Side-chain changes in a minibinder against a CENP-V/GFA domain-containing protein

The binder covers a surface of strands and loops on its target, a CENP-V/GFA domain-containing protein, where nonpolar side chains lie among polar and charged ones. Two helices of the 68-residue minibinder rest on this surface. Every structure and binding outcome here comes from computation, not from experiment.

Target sequence: MIYTASCLCNGVQLSINAELNPIMVCHCKQCQKAQGAAFAAITQVQKTDLNIVQGENLLQAYFASPNKKRVFCKTCGSPIWSERLDKPEVVRLRVGLINEEISMPVISHAFVNSQVKWYPICDDARQYPNGVENP

Starting binder: GPPPPTPEQDEEFLADFMDAWTKETKRVKAQLPGAGPEEYARVVQERALKIQDEMDKEFAEELAAAAQ

A model of the two together, with the target as the first chain:
Amino acid sequence: MIYTASCLCNGVQLSINAELNPIMVCHCKQCQKAQGAAFAAITQVQKTDLNIVQGENLLQAYFASPNKKRVFCKTCGSPIWSERLDKPEVVRLRVGLINEEISMPVISHAFVNSQVKWYPICDDARQYPNGVENP
Amino acid sequence: GPPPPTPEQDEEFLADFMDAWTKETKRVKAQLPGAGPEEYARVVQERALKIQDEMDKEFAEELAAAAQ
């Protein structure tokens, strides 16, 4: 099954040639700042299943820590994915960029101790309290 | 109970979760090649929750052992 993803300006276009993994929501402060929102919603994608159909030259990396890079579209600013440098085979794709309907639910919340107070968790997904950052 | 995990222990644990989910997602696809998207997602979620429960138990045991 194939999914597509695109940034706000449509300059970066991705295809995903695999079924989606469950969604994790990260409440860490870095994710809040990187998304400009209460959290980041991600799914892990194997790089071997990910194709950059268009806009590879528009992708820019910000190295948030020695082991973390955050990739975004330099034209429109859309966050695209993040990755741990010690796990180069996978990316953590921002699910909001996926164009097709997603049947896969949120299954977990990470770093809920950093959760903003203005947006409560309203689902039954497992909550992991720790973390100051890092998915 | 065991002490709360450090950020490093949590990060390692969550990465292991996502890898386990990736492996199980592939198994479900192999076992249900004709399933529609909603059935596939339901089965993946059920198995991911089971993996999550088992890994949570193992993580708690590891934290308790480290704190002894």

Each round alters the parent sequence, meaning the best binder so far. Changes always refer to binder positions.

Round 1 makes F17L in the first helix, where Phe17 rests against the target's Tyr128. When it is applied, binding should strengthen greatly, and F17L enters the parent sequence. Leu17 keeps the same partner, while binder Thr25 reaches target Glu19 and binder Lys26 forms a salt bridge with target Asp49. The smaller side chain may let the helix settle more favorably.

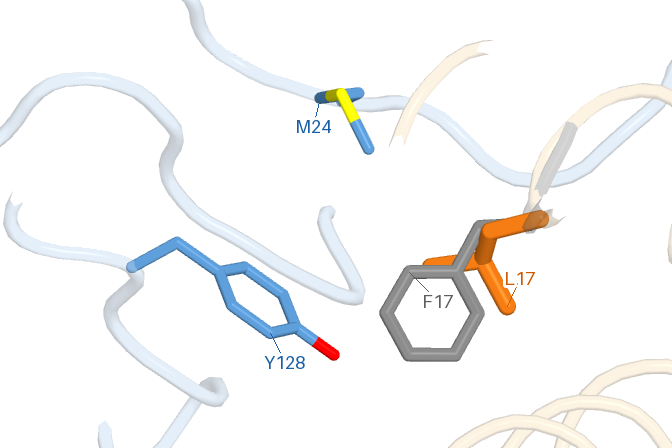
F17L beside target Met24 and Tyr128, with the old side chain gray, the new one orange and target residues blue. Throughout, dashed lines are the polar contacts of just the one model drawn; the text counts only contacts that most of the models share.

Round 2 tries F13W one turn earlier, where Phe13 also leans on target Tyr128. Relative to the parent sequence, the predicted interaction is weaker, so Phe13 stays. Trp13 only grazes the tyrosine, and binder Leu14 and Met18 lose contact with target Tyr128 and Met24, respectively. The larger ring probably disturbs its neighbors' packing.

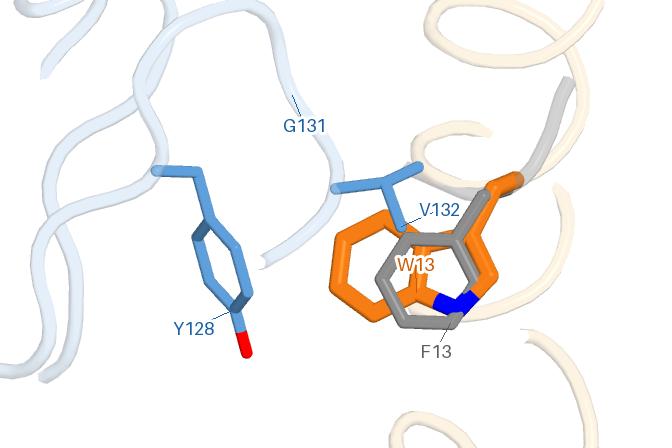
F13W with target Tyr128, Gly131 and Val132.

Round 3 brings P7E+E11V to the start of that helix, where Pro7 touches target Val132 and Glu11 brushes target Arg84. If both are applied, binding is expected to stay flat, and neither is kept. Glu7 has no lasting partner, while Val11 meets target Phe111, so loss and gain may cancel.

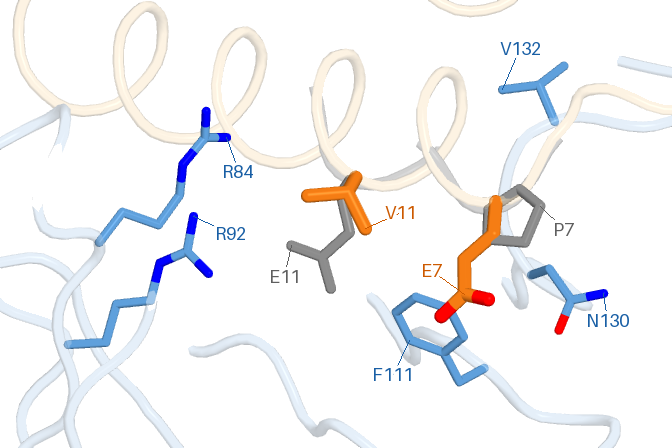
P7E+E11V with target Arg84, Phe111 and Val132.

Round 4 makes W21T, replacing a first-helix ring that lies across target Pro22, Met24 and Ile107. With this change, binding should weaken, and Trp21 is retained. Thr21 reaches only the proline, and binder Gln52 loses its hold on target Arg126 and Tyr128. Threonine seems too small to cover this nonpolar patch.

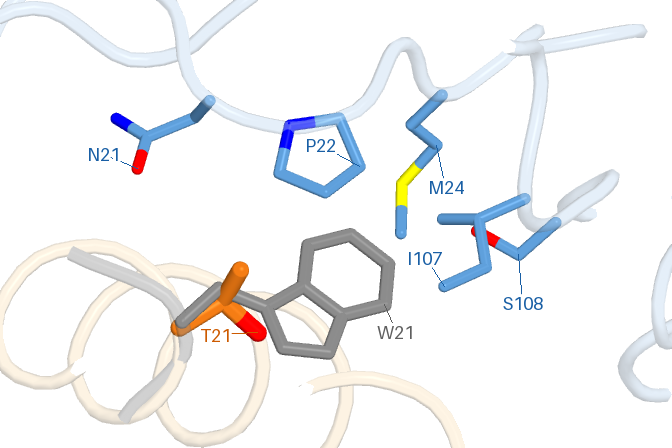
W21T with target Pro22, Met24 and Ile107.

Round 5 moves to the second helix with Y40F+A41N. Tyr40 contacts target Glu19, and Ala41 sits against target Ser103 and Met104. The modelled interaction is about as strong as the parent's, so the pair is dropped. Asn41 adds a hydrogen bond to that serine, but binder Met18 and Val44 lose nonpolar contacts, perhaps offsetting it.

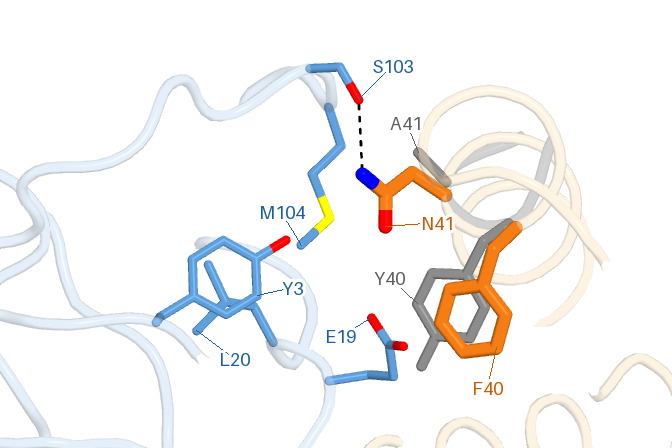
Y40F+A41N with target Glu19, Ser103 and Met104.

Round 6 tests D10M in the first helix, where Asp10 lies against target Asn130. If it is applied, predicted binding goes up, and Met10 is carried forward. Methionine reaches target Phe111 and Tyr128, although binder Leu17 leaves the latter, and binder Glu11 pairs with target Arg92. A flexible nonpolar chain likely suits these rings better than a carboxylate does.

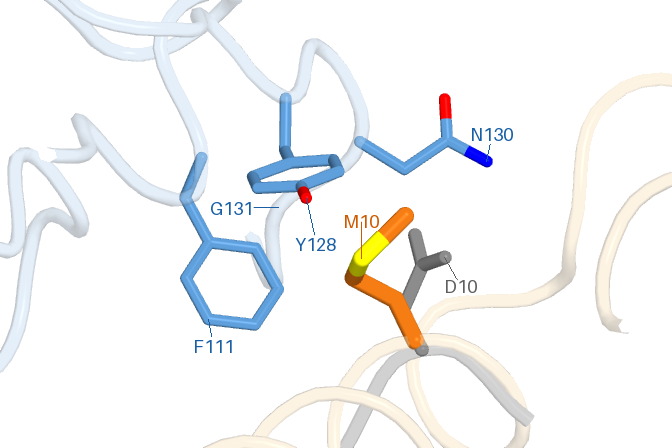
D10M with target Phe111, Tyr128 and Asn130.

Round 7 applies M10W to the methionine now touching target Phe111 and Tyr128. Binding should weaken, so Met10 remains. Trp10 keeps the tyrosine but gives up the phenylalanine, lying along target Pro129, Asn130 and Gly131. Reaching both aromatic rings may matter more than sheer bulk.

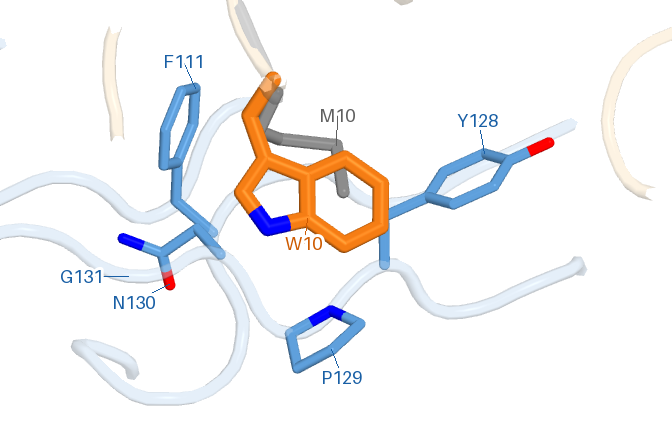
M10W with target Phe111 and Tyr128 through Gly131.

Round 8 combines M10D+W21F, altering the contacts with target Phe111 and Tyr128 and with target Pro22, Met24 and Ile107. Relative to the parent sequence, the computed interaction is far weaker, and both are discarded. Asp10 returns to target Asn130, and Phe21 misses the methionine. Undoing D10M plausibly costs something, but the share due to W21F is not isolated.

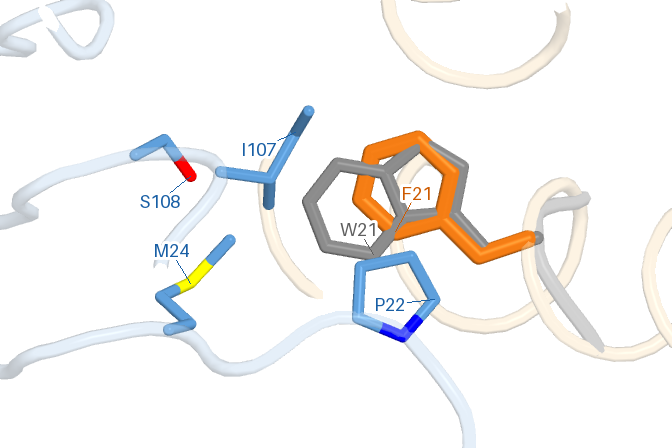
W21F with target Pro22, Met24 and Ile107.

Round 9 makes A15G+E38P, one change per helix. Ala15 rests on target Lys87, and Glu38 skims target Ser103. If both are applied, binding is predicted to stay level, and the parent stands. Both new residues touch the target only lightly. Glycine and proline can destabilize helices, but no clear penalty appears here.

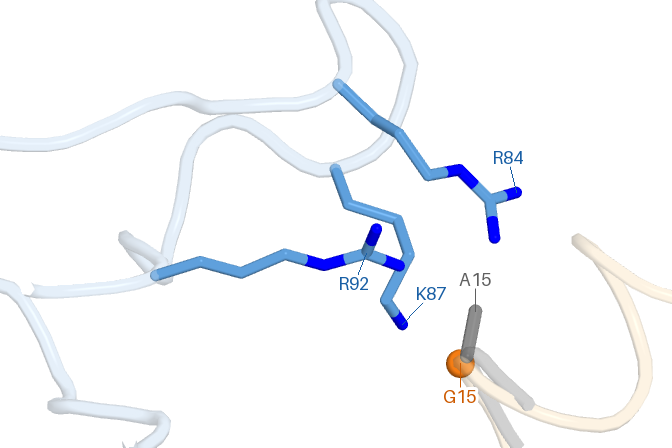
A15G with target Arg84, Lys87 and Arg92.

Round 10 tries L14M+D19E in the first helix. Leu14 nestles among target Met24, Phe111 and Tyr128, while Asp19 hydrogen-bonds to target Gln44 and pairs with target Lys87. When both change, binding should weaken, so neither is kept. Met14 trades the phenylalanine for target Ala110, and Glu19 loses both polar links. Either could be responsible, since keeping hydrophobicity or charge does not preserve geometry.

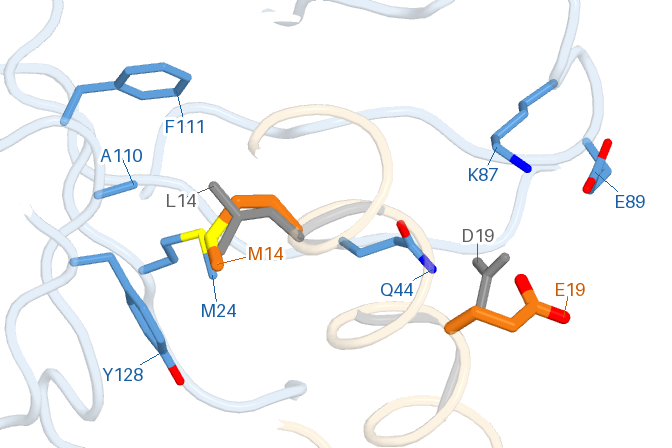
L14M+D19E with target Met24, Gln44, Lys87, Ala110 and Phe111.

Round 11 introduces T22N+E38K. First-helix Thr22 hydrogen-bonds to target Asn21 and Gln44, while Glu38 hardly reaches target Ser103. Compared with the parent, predicted binding is much the same, and the pair is set aside. Asn22 bonds to the same two residues and Lys38 stays peripheral, suggesting that another small polar group can serve at position 22.

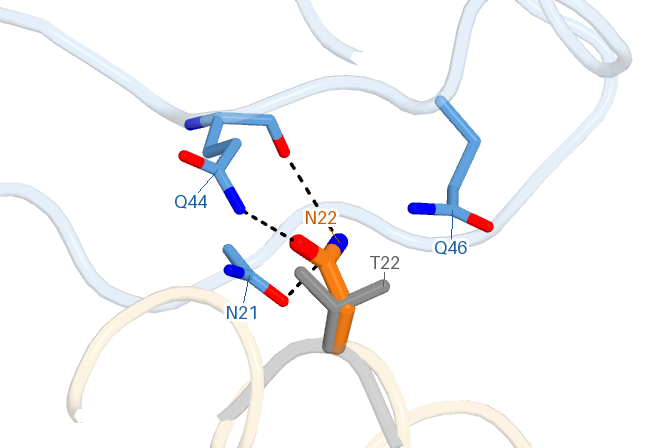
T22N with target Asn21, Gln44 and Gln46.

Round 12 makes L14F+K26N. Leu14 contacts target Met24, Phe111 and Tyr128, and Lys26, further along the helix, bonds to target Gln46 and Asp49. If both are applied, binding should stay flat, leaving the parent in place. Phe14 keeps its partners and adds target Ala110, while Asn26 loses the salt bridge. Extra packing may balance lost charge pairing.

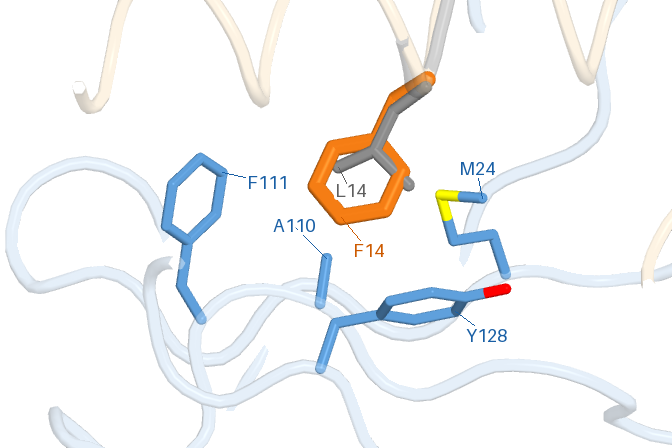
L14F with target Met24, Ala110, Phe111 and Tyr128.

Round 13 tests E11D+Q45I. Glu11 forms a salt bridge with target Arg92, and second-helix Gln45 lies on target Pro105. With both changes, binding should persist essentially unchanged, and neither is adopted. Asp11 engages target Arg84 as well, and Ile45 stays on the proline. An added salt bridge may barely repay the cost of shedding water.

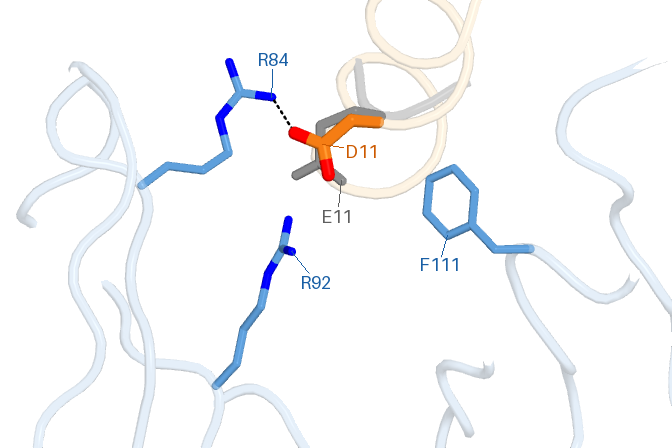
E11D with target Arg84, Arg92 and Phe111.

Round 14 tries A15Q, where Ala15 touches target Lys87. Relative to the parent sequence, the modelled interaction is neither stronger nor weaker, so alanine stays. Gln15 adds hydrogen bonds to target Gln44 and Arg92, which may simply replace bonds to water. With the glycine result, this suggests a tolerant position.

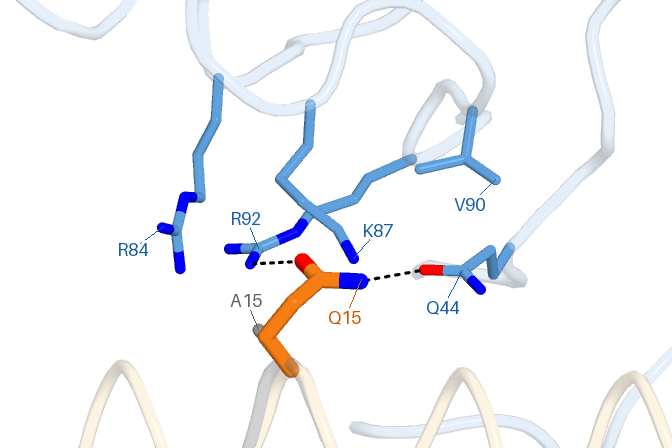
A15Q with target Gln44, Lys87 and Arg92.

Round 15 makes L14F+W21K, changing two residues that share target Met24, with Trp21 also covering target Pro22 and Ile107. If both are applied, predicted binding goes down, and the parent is retained. Phe14 packs as in round 12, whereas Lys21 keeps only the isoleucine. A charge on this nonpolar patch is the likelier cause, though it is not tested alone.

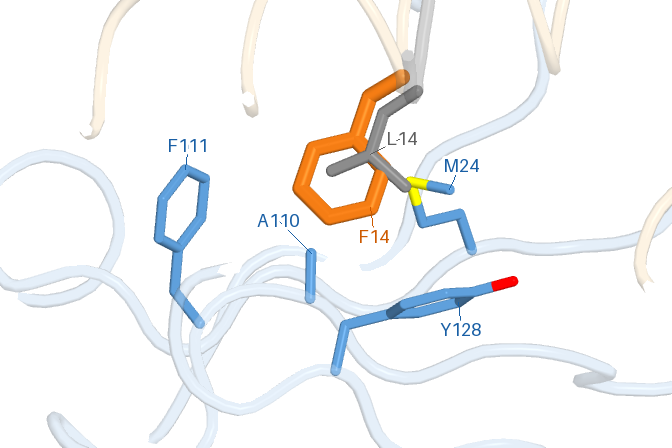
L14F among target Met24, Ala110, Phe111 and Tyr128.

Round 16 pairs Y40F+Q45V in the second helix, where Tyr40 touches target Glu19 and Gln45 touches target Pro105. When they are applied, binding should strengthen, and both join the parent sequence. Keeping those partners, Phe40 adds target Met104 and Val45 adds target Ile107. Broader nonpolar packing probably helps, but neither change earns the credit alone.

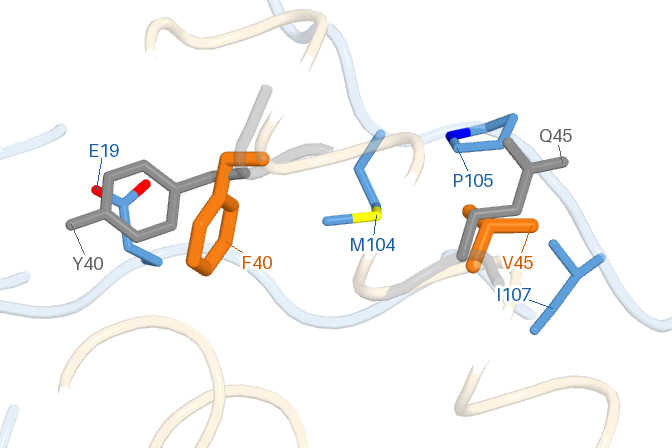
Y40F+Q45V with target Glu19, Met104, Pro105 and Ile107.

Round 17 applies A41Q+L63M to the same helix. Ala41 meets target Ser103 and Met104, while Leu63 has no persistent target partner. Against the parent, computed binding is about equal, and neither is kept. Gln41 bonds to the serine's backbone and Met63 stays unengaged. Binder Trp21 and Val45 lose some packing, possibly cancelling the gain.

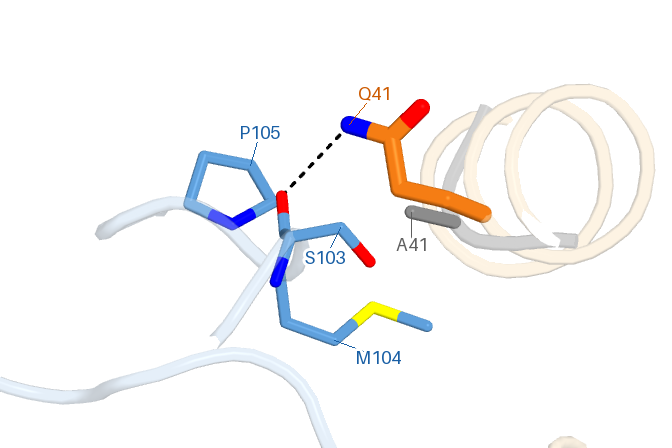
A41Q with target Ser103, Met104 and Pro105.

Round 18 makes E11D+P37A. Glu11 now pairs with target Arg84 and Arg92, and second-helix Pro37 grazes target Ser103. If both are applied, binding is expected to stay flat, so the parent stands. The new residues reproduce these contacts, suggesting that either acid suits the arginines.

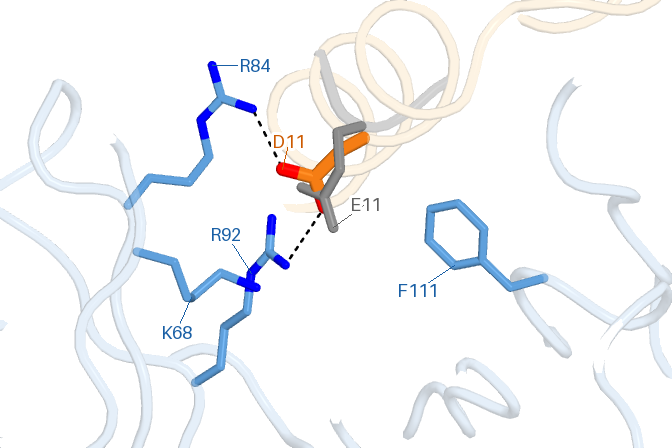
E11D with target Lys68, Arg84 and Arg92.

The best design overall comes from round 16. It carries D10M+F17L+Y40F+Q45V and is predicted to bind far better than the start.

Final binder: GPPPPTPEQMEEFLADLMDAWTKETKRVKAQLPGAGPEEFARVVVERALKIQDEMDKEFAEELAAAAQ

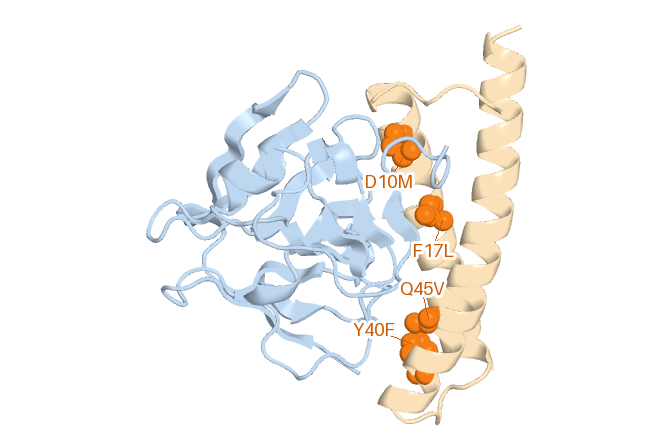
The final complex, with the target pale blue, the binder pale orange and side chains that differ from the start as orange spheres.

The predictions favor nonpolar side chains of well-matched size. Around target Met24, Phe111 and Tyr128, that means binder Met10, Phe13, Leu14 and Met18, with leucine preferred to phenylalanine at 17. Binder Trp21 spans target Pro22, Met24 and Ile107, while binder Phe40 and Val45 together extend the packing over target Met104, Pro105 and Ile107.

Around this core, the favored design keeps an acid at 11 for target Arg84 and Arg92, aspartate at 19 for target Gln44 and Lys87, and a small hydrogen-bonding residue at 22. Extra hydrogen bonds from positions 15 and 41 bring no clear predicted gain in the variants tried. The models argue against tryptophan at 10 or 13, aspartate at 10 and the L14M+D19E pair, and every variant that gives up Trp21 is predicted to bind less well than its parent.